# Reshaping a nanobody against a transglutaminase-like protein

The target is a transglutaminase-like superfamily protein from Eubacteriales, or possibly one domain of it: MQDIYKIAAAFRSAIEEAIRNGEIRKMASFPMGCCGMASDLLQRYLFEQDVFTWYMSGRYGYGVNGESHAWLETMDGTVVDITGDQYKYKKLRFTEPVYVGLRTNGFHDKFELDEPKAYSREDDPFGGNHEFDLRYEVVMRYMKKCM

The starting binder is a nanobody: QVQLQESGGGLVQAGGSLRLSCAASERLSSRYDMGWFRQGPGKEREFAAAIFWGSDFAYYADSVKGRFTISRDNDKNTVYLQMNSLKPDDTAVYYCAAGRPRGGSLRRQMRNADYWGQGTQVTVSS

This is the structural model for those sequences.
């Protein structure tokens, strides 16, 4: 298997560089508030690399202190999370900018999970989403610079 | 071709338990997710539970959550559905399904599964 940590780290760096250059304004607060969008983008990239993932999302807690998070899991159950450090200063603390590992780590296993979702060209429910496609193309330009 | 065979259905009193099994006729690749659907009298087939291939993660319909547990024994090519606290509304034909990953939600993926069993009847008397 290609080193998925290196892929995820490069992808996060591409997002950060694109944001620094003003090319993805919706994600300007990255990683804050970006767990879903970042996971969607990475899921498409991994799909194009023939790596299947589930988009995982869930909630922890309730009321004003409730939190939601999203990440990916490979077919063998490996977590791939490039925005977990948005929780660096929260009670449910997580400091890794890029995490590849087990879900049973005291953070990812705390969330009550929503229905998982997969990406594919045949069943893409967001096919024709112009904004998503534009952001993906921007990130891919920065990915190609690292190659 | 893969054939799926359900077993373990039957008649049970409300509050009782049953364990369904679904055996595959040949070793499924590690890329299949397995699940259960059910169809009650006069109703459309509905999703009950699914289990991921490479992990212990399982997902349940709200109507069975907390009462049903899906599990998988890859060495035996078998998936199980442990059904506890059964209610008359659980009366249905239960179908096993096996599907390769597709796009969309897990529920949609399993509805379009590649292989289906012929079903096993579960009847819950009041």
């Amino acid at each position: 298997m290609q080193d998925i940590y290196k892929i995820a780290a490069a992808f996060r760096s591409a997002i950060e560089e694109a944001i620094r250059n003003g090319e993805i304004r919706k994600m300007a607060s990255f990683p804050m508030g970006c767990c879903g969008m970042a996971s969607d983008l990475l899921q498409r990239y991994l799909f194009e690399q023939d790596v299947f993932t589930w988009y995982m999302s869930g909630r922890y807690g309730y009321g004003v202190n409730g939190e939601s998070h999203a990440w990916l899991e490979t077919m063998d159950g490996t977590v791939v999370d490039i925005t977990g450090d948005q929780y660096k200063y929260k009670k449910l603390r997580f400091t890794e900018p890029v995490y590849v590992g087990l879900r049973t780590n005291g953070f990812h296993d705390k969330f009550e999970l929503d229905e998982p979702k997969a990406y594919s060209r045949e069943d893409d429910p967001f096919g024709g989403n112009h904004e998503f496609d534009l952001r993906y193309e921007v990130v891919m330009r920065y990915m190609k610079k690292c190659m | 071709q893969v054939q799926l065979q359900e077993s373990g259905g039957g008649l049970v009193q409300a509050g009782g338990s049953l364990r369904l099994s679904c055996a595959a006729s040949e070793r499924l690749s590690s890329r299949y997710d397995m699940g259960w659907f059910r169809q009650g009298p006069g109703k459309e087939r509905e999703f009950a539970a699914a289990i991921f291939w490479g992990s212990d993660f399982a997902y349940y319909a709200d109507s069975v959550k907390g009462r049903f547990t899906i599990s998988r024994d890859n060495d035996k090519n078998t998936v199980y559905l442990q059904m506890n606290s059964l209610k008359p509304d659980d009366t249905a034909v239960y179908y096993c399904a096996a599907g390769r990953p597709r796009g969309g939600s897990l529920r949609r993926q399993m509805r379009n599964a590649d292989y289906w069993g012929q079903g096993t009847q579960v009847t819950v008397s009041s």

The site spans target strands bearing Trp54, Met56 and Glu73, loop residues including Met75 and Asp76, and a loop running from Glu112 to Ser120. The nanobody meets it mainly through its three binding loops, CDR1, CDR2 and CDR3. Residues are numbered sequentially along each chain, without an antibody numbering scheme.

All structures and binding effects here are computed from modelled interfaces, and none is measured. Each variant is built on the running best, initially the starting nanobody, and its changes carry forward only if predicted binding improves.

## Around target Glu115 and Met75

The first variant changes arginine 107 to phenylalanine in CDR3, and predicted affinity falls sharply. The arginine lies against target Glu115, forming a salt bridge through its side chain and a hydrogen bond through its backbone. The variant has no reliably modelled position on the target. A plausible reading is that a bulky, uncharged ring suits this acidic neighbour poorly.

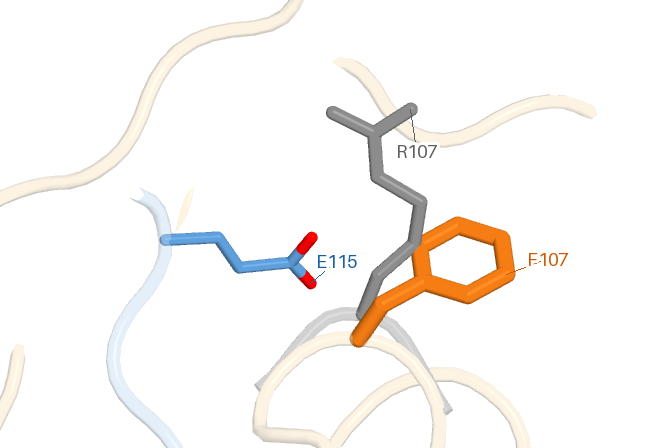
Arginine 107 to phenylalanine, overlaid on the earlier pose beside target Glu115, with the old side chain gray, the new one orange and the target blue. Only one of the repeated predictions is pictured each time, with dashes for its possible hydrogen bonds; the description keeps to bonds found in a majority of the models.

Next come glycine 54 to alanine in CDR2 and, in CDR3, arginine 102 to threonine and serine 105 to isoleucine. Together they give a predicted loss. Binder Gly54 and Arg102 only graze the target, whereas Ser105 hydrogen-bonds to target Glu115. Isoleucine lacks the necessary hydroxyl, which may matter, but the new pose is uncertain and the three effects cannot be separated.

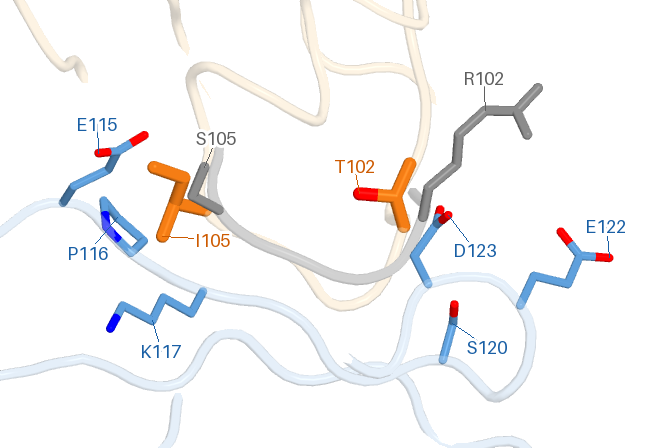
Arginine 102 to threonine and serine 105 to isoleucine, overlaid on the earlier pose near target Glu115 and Ser120.

With tyrosine 59 to phenylalanine in CDR2, plus glycine 104 to serine and serine 105 to alanine in CDR3, the nanobody is predicted to bind worse. Originally, Tyr59 rests on target residues 114 to 116, and Gly104 pairs its backbone with target Ala118. No dependable pose emerges. Removing the hydroxyl at 105 or restricting the backbone at 104 could each disturb the fit along this loop.

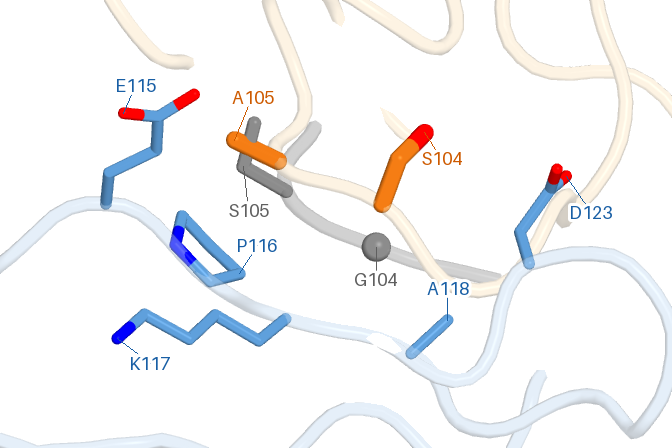
Glycine 104 to serine and serine 105 to alanine, overlaid on the earlier pose along target Glu115 to Ala118.

Changing serine 55 to aspartate in CDR2 brings a large predicted loss. The serine only brushes target Met75, Gly77 and Arg103, and the variant cannot be placed with confidence, so contacts offer little explanation. Repulsion from the target's nearby Glu73 and Asp76 is one possibility.

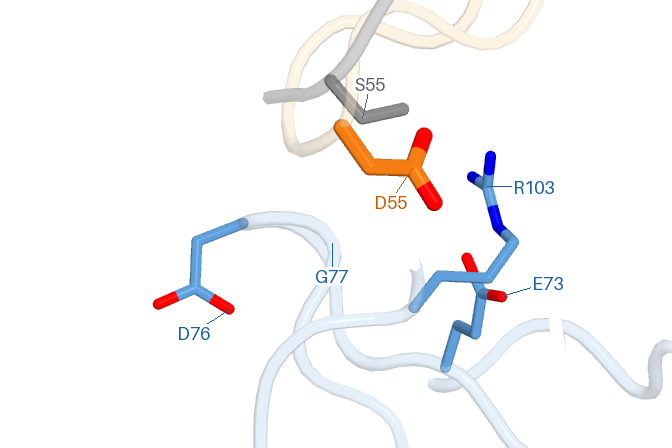
Serine 55 to aspartate, overlaid on the earlier pose near target Glu73, Asp76 and Arg103.

A CDR3 variant combines proline 101 to valine, glycine 103 to asparagine and serine 105 to isoleucine. Predicted affinity drops steeply. In the running best, Pro101 sits against target Phe52 and Met75, Gly103 skims the surface around target Tyr119, and Ser105 bonds to target Glu115. The new arrangement is unresolved, leaving no single change to blame.

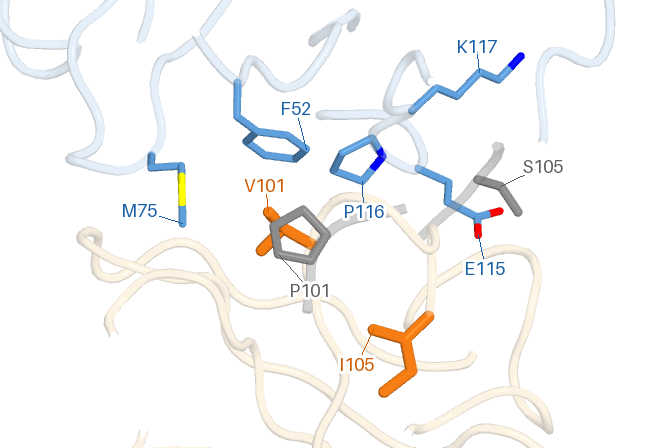
Proline 101 to valine and serine 105 to isoleucine, overlaid on the earlier pose near target Phe52, Met75 and Glu115.

## Target Trp54 and the neighbouring loop

Aspartate 33 to serine in CDR1 joins arginine 107 to valine and glutamine 109 to valine in CDR3. The result is a large predicted gain, and all three enter the running best. Val107 gives up the salt bridge to target Glu115 but keeps the packing and backbone bond, so a positive charge there appears dispensable. Val109 rests on target Trp54 as glutamine did, while residue 33 still only grazes it.

Nearby, binder Pro101 trades target Phe52 for Trp54, binder Arg31 picks up that phenylalanine, and binder Trp53 leaves target Met75. Less polar surroundings may suit the target's tryptophan, though the credit belongs to the combination.

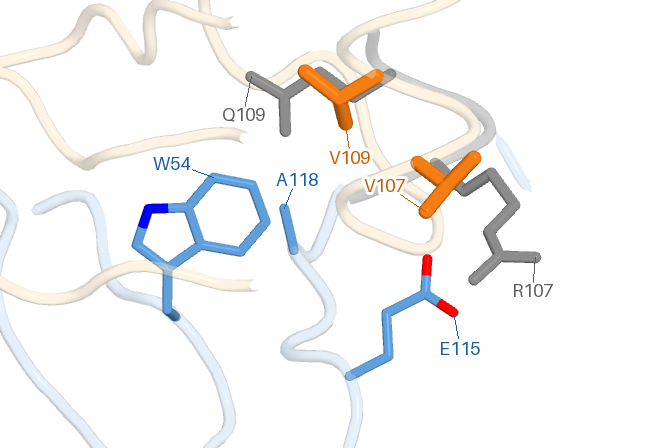
Arginine 107 to valine and glutamine 109 to valine, with target Trp54, Glu115 and Ala118.

Pairing phenylalanine 52 to tyrosine in CDR2 with serine 105 to histidine produces a large predicted loss. Tyr52 gains a hydrogen bond to target Glu73 but loses contact with Pro116. His105 lies against target Glu115 and Lys117 without serine's hydrogen bond, and binder Pro101 and Val109 both leave target Trp54. The added contacts, including some from binder Tyr59, apparently fail to offset these losses.

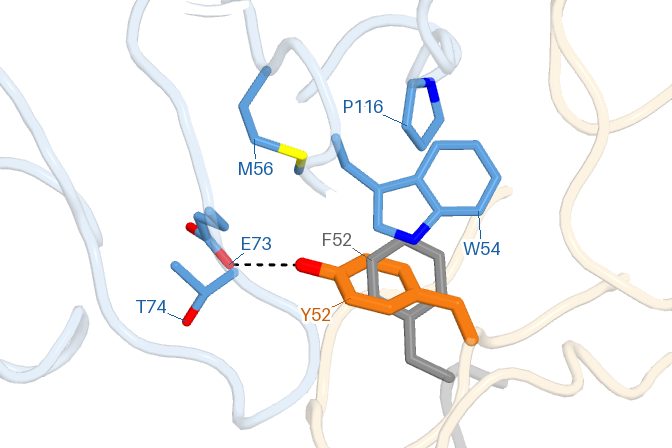
Phenylalanine 52 to tyrosine among target Trp54, Met56, Glu73 and Pro116.

Valine 107 to glycine, on its own, lowers predicted affinity. Glycine retains the backbone bond to target Glu115 but has no side chain to rest against it, and binder Leu106 loses its own backbone bond to that glutamate. Valine's branched side chain probably supplies both contact and stiffness to this part of CDR3.

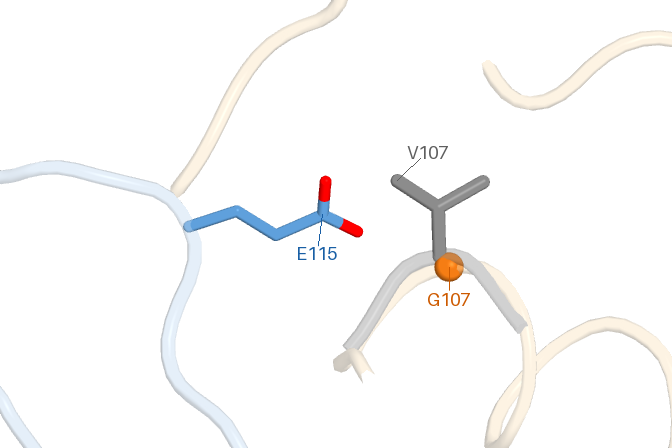
Valine 107 to glycine beside target Glu115.

The next variant carries arginine 102 to serine, glycine 103 to leucine and serine 105 to lysine, and is predicted to bind much worse. In the running best, the Arg102 backbone bonds to target Ser120, and Ser105 to target Glu115. Modelling settles on no trustworthy replacement pose. The longer side chains at 103 and 105 may crowd the meeting of the two loops.

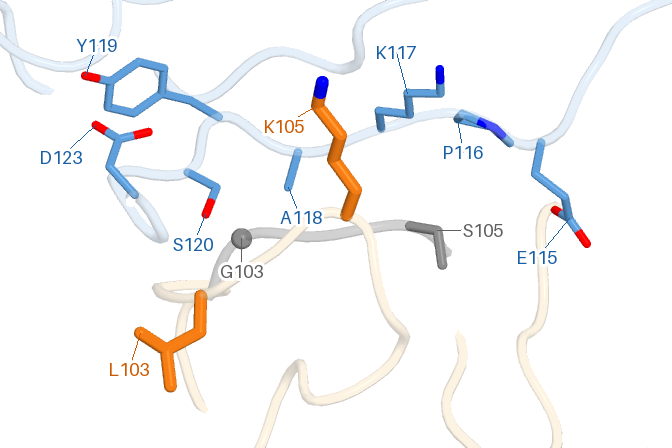
Glycine 103 to leucine and serine 105 to lysine, with target Glu115 to Ser120 and Asp123.

Proline 101 to valine, now made alone, yields a predicted gain and joins the running best. Valine touches the same target residues, Trp54 and Met75, while binder Val109 loses contact with Trp54, so the contacts do not explain the gain. Valine may fit this hydrophobic patch more comfortably, or free the backbone from proline's ring. The same change appeared earlier in a losing combination, which shows how little a group result can say about each member.

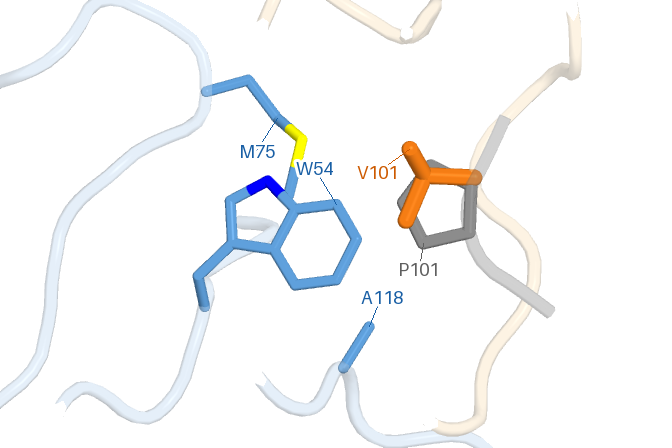
Proline 101 to valine beside target Trp54, Met75 and Ala118.

## CDR2 and the surface from target Met56 to Asp76

Phenylalanine 57 to proline in CDR2, together with serine 105 to arginine, makes predicted affinity fall sharply. The phenylalanine spans target Met56, Arg103, Leu113 and Pro116, whereas proline reaches only Arg103, and the binder shifts. Arg105 touches target Glu115 but forms neither serine's hydrogen bond nor a salt bridge. Both changes may contribute, and placing opposite charges together evidently does not guarantee that they pair.

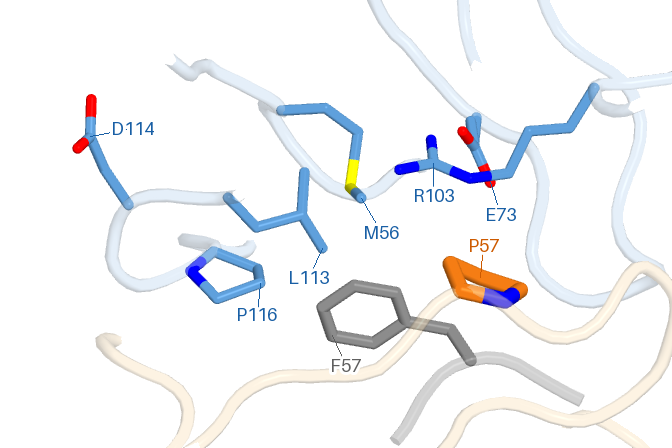
Phenylalanine 57 to proline, with target Met56, Arg103, Leu113 and Pro116.

Serine 30 to threonine in CDR1 comes with phenylalanine 52 to glycine in CDR2. Predicted affinity rises, and both are carried forward. Thr30 lies against target Met75 and Asp76, giving up serine's hydrogen bond to the latter. Gly52 loses the ring's contacts with target Trp54 and Pro116, and binder Phe57 leaves target Arg103 and Leu113.

In exchange, binder Ser55 hydrogen-bonds to target Glu73 and pairs backbones with Met75, while binder Asp56 forms a salt bridge with target Arg103. Removing the ring may let CDR2 settle into these polar contacts, although neither change is tested alone.

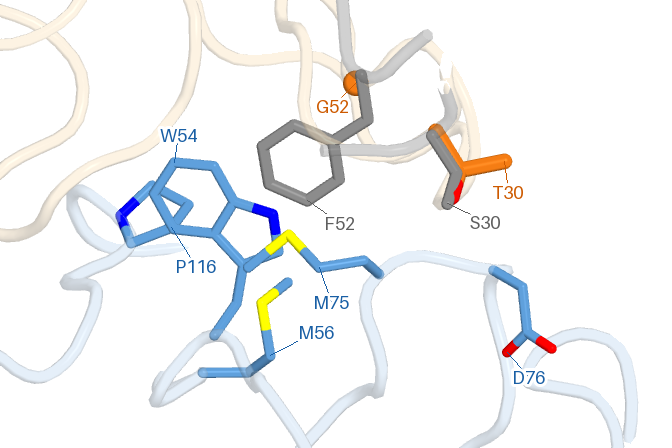
Serine 30 to threonine and phenylalanine 52 to glycine, with target Trp54, Met75, Asp76 and Pro116.

Glycine 54 to alanine, by itself, gives a predicted loss. Either residue only brushes target Met75, Asp76 and Gly77, but with alanine the neighbouring binder Ser55 loses its bonds to target Glu73 and Met75. Glycine allows backbone angles that other residues resist, and the shape of this loop may depend on them.

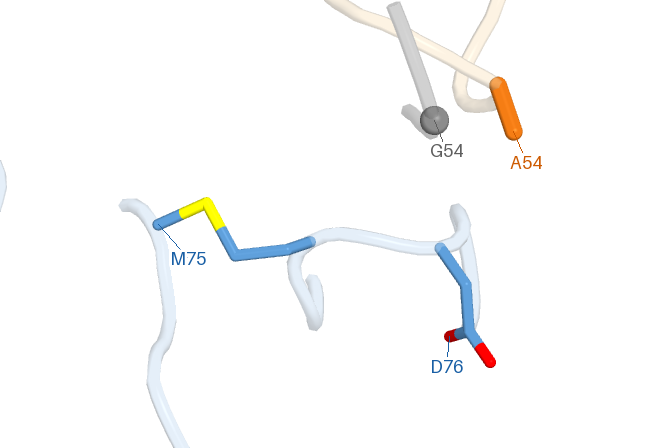
Glycine 54 to alanine beside target Met75 and Asp76.

## Backbone contacts and their flanks

In CDR3, glycine 104 to serine and arginine 108 to asparagine together cause a large predicted loss. The original residues provide a backbone bond to target Ala118 and a salt bridge to Asp123. The variant docks differently, with Ser104 bonding to target Ser68 and Asn108 to the backbone of target Val64. The move suggests that one or both original contacts help hold CDR3 in place.

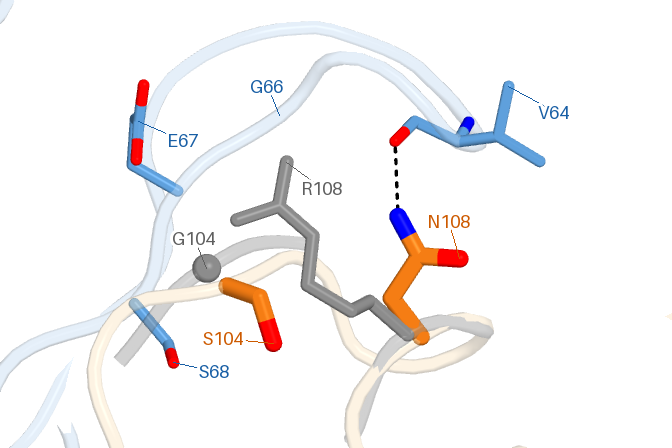
Glycine 104 to serine and arginine 108 to asparagine near target Val64 and Ser68, with the old binder overlaid on the new pose.

A variant spanning all three loops changes threonine 30 to aspartate, serine 55 to glycine and leucine 106 to proline. It is predicted to bind far worse. The binder adopts another pose, in which residue 30 meets target Lys117 instead of Met75 and Asp76, and neither Gly55 nor Pro106 keeps a stable contact. Gone are Ser55's bonds, Leu106's packing against target Trp54 and Pro116, and its backbone bonds to Glu115 and Pro116. Proline has no backbone amide hydrogen to donate, which may contribute.

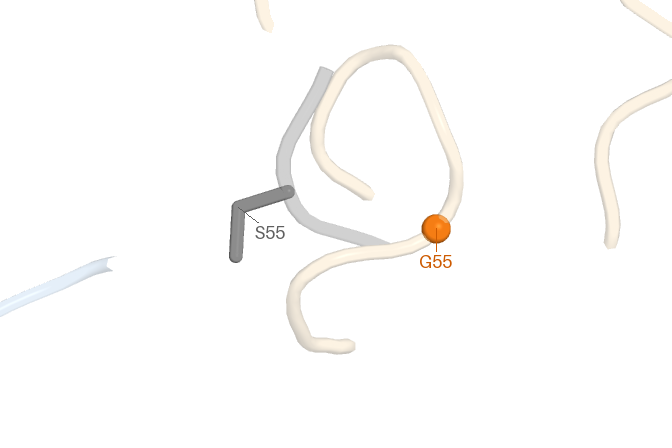
Serine 55 to glycine, with the old binder overlaid on the new pose and no target residue near enough to draw.

Predicted affinity falls steeply for no single tested reason when glycine 54 to leucine, serine 105 to valine and leucine 106 to phenylalanine are combined, as the three effects cannot be separated. No convincing pose is found. Leucine may constrain CDR2 near target Asp76, valine cannot reproduce serine's bond to target Glu115, and phenylalanine may fit poorly where Leu106 meets target Trp54 and Pro116.

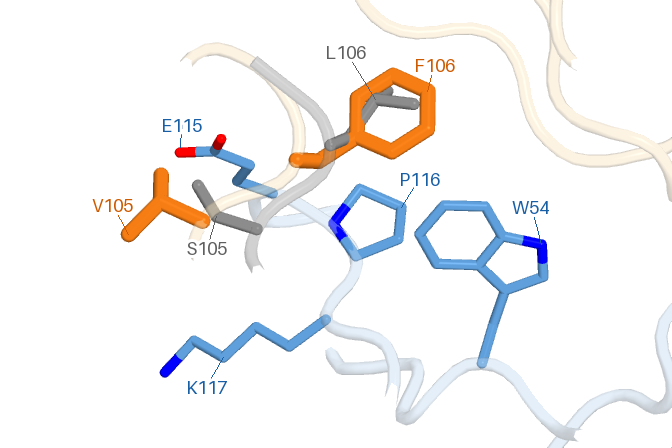
Leucine 106 to phenylalanine and serine 105 to valine, overlaid on the earlier pose near target Trp54, Glu115 and Pro116.

Glycine 54 to proline and glycine 103 to leucine amount to a large predicted loss. Both new residues touch more of the target than the glycines did: Pro54 meets Asp76, and Leu103 meets Phe47, Tyr119 and Ser120. However, binder Arg31 leaves target Met75, and binder Asp56 loses its salt bridge to target Arg103. Filling apparent space may strain the loops at the expense of more useful contacts.

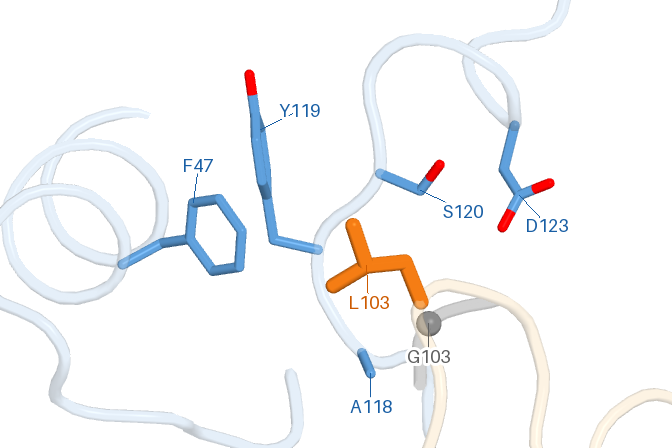
Glycine 103 to leucine beside target Phe47, Tyr119 and Ser120.

With tyrosine 59 to phenylalanine, glycine 103 to arginine and valine 107 to proline, the nanobody is predicted to bind much worse. Its placement is uncertain, so any explanation rests on the old contacts. Proline would probably break residue 107's backbone bond to target Glu115, arginine adds bulk near target Tyr119, and phenylalanine removes a hydroxyl from the ring lying along target residues 114 to 116.

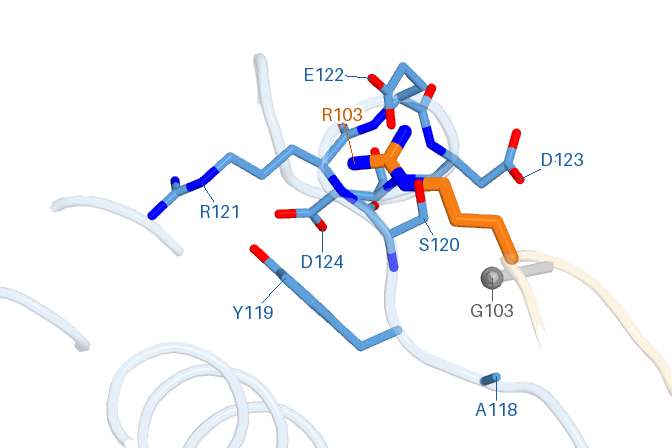
Glycine 103 to arginine, overlaid on the earlier pose along target Ala118 to Asp124.

## The interface as a whole

The best design overall carries serine 30 to threonine, aspartate 33 to serine, phenylalanine 52 to glycine, proline 101 to valine, arginine 107 to valine and glutamine 109 to valine. It is predicted to bind far better than the start, with a confidently modelled interface.

Its sequence is: QVQLQESGGGLVQAGGSLRLSCAASERLSTRYSMGWFRQGPGKEREFAAAIGWGSDFAYYADSVKGRFTISRDNDKNTVYLQMNSLKPDDTAVYYCAAGRVRGGSLVRVMRNADYWGQGTQVTVSS

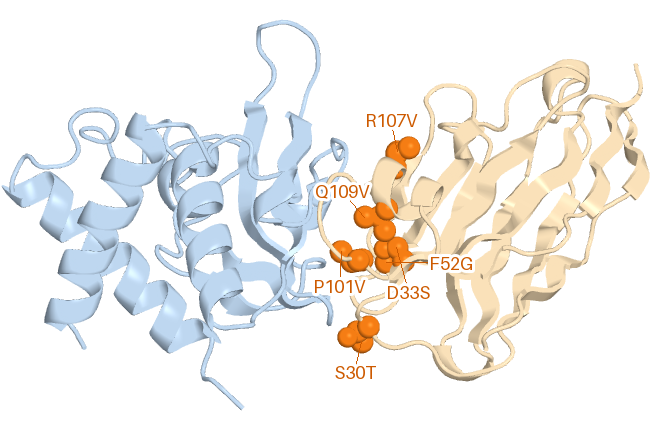
The final complex, with the target pale blue, the binder pale orange and the side chains that differ from the start as orange spheres.

The predictions favor a binder that covers the target's Trp54, Met56, Met75 and Pro116 with hydrophobic side chains, here an aromatic ring at 57, valine at 101 and leucine at 106. Beside that patch, they favor a CDR3 that hydrogen-bonds to the target loop through the backbones of Gly104, Leu106 and Val107. Target Glu115 seems best served by a small hydroxyl at 105 and a compact, branched residue at 107, with Tyr59 alongside.

Around this core, binder Thr30 and Arg31 cover target Met75, and binder Ser55 bonds to target Glu73 and Met75, perhaps helped by glycine at 52. Binder Asp56, Lys65 and Arg108 form salt bridges with target Arg103, Glu112 and Asp123 respectively, although none is tested in isolation.

Single changes argue against aspartate at 55, alanine at 54, and phenylalanine or glycine at 107. Combined changes argue, less directly, against replacing Gly103, Gly104 or Ser105, and against proline at 57, 106 or 107. Overall, the predictions favor preserving loop shape and backbone bonds over adding bulk for extra contact.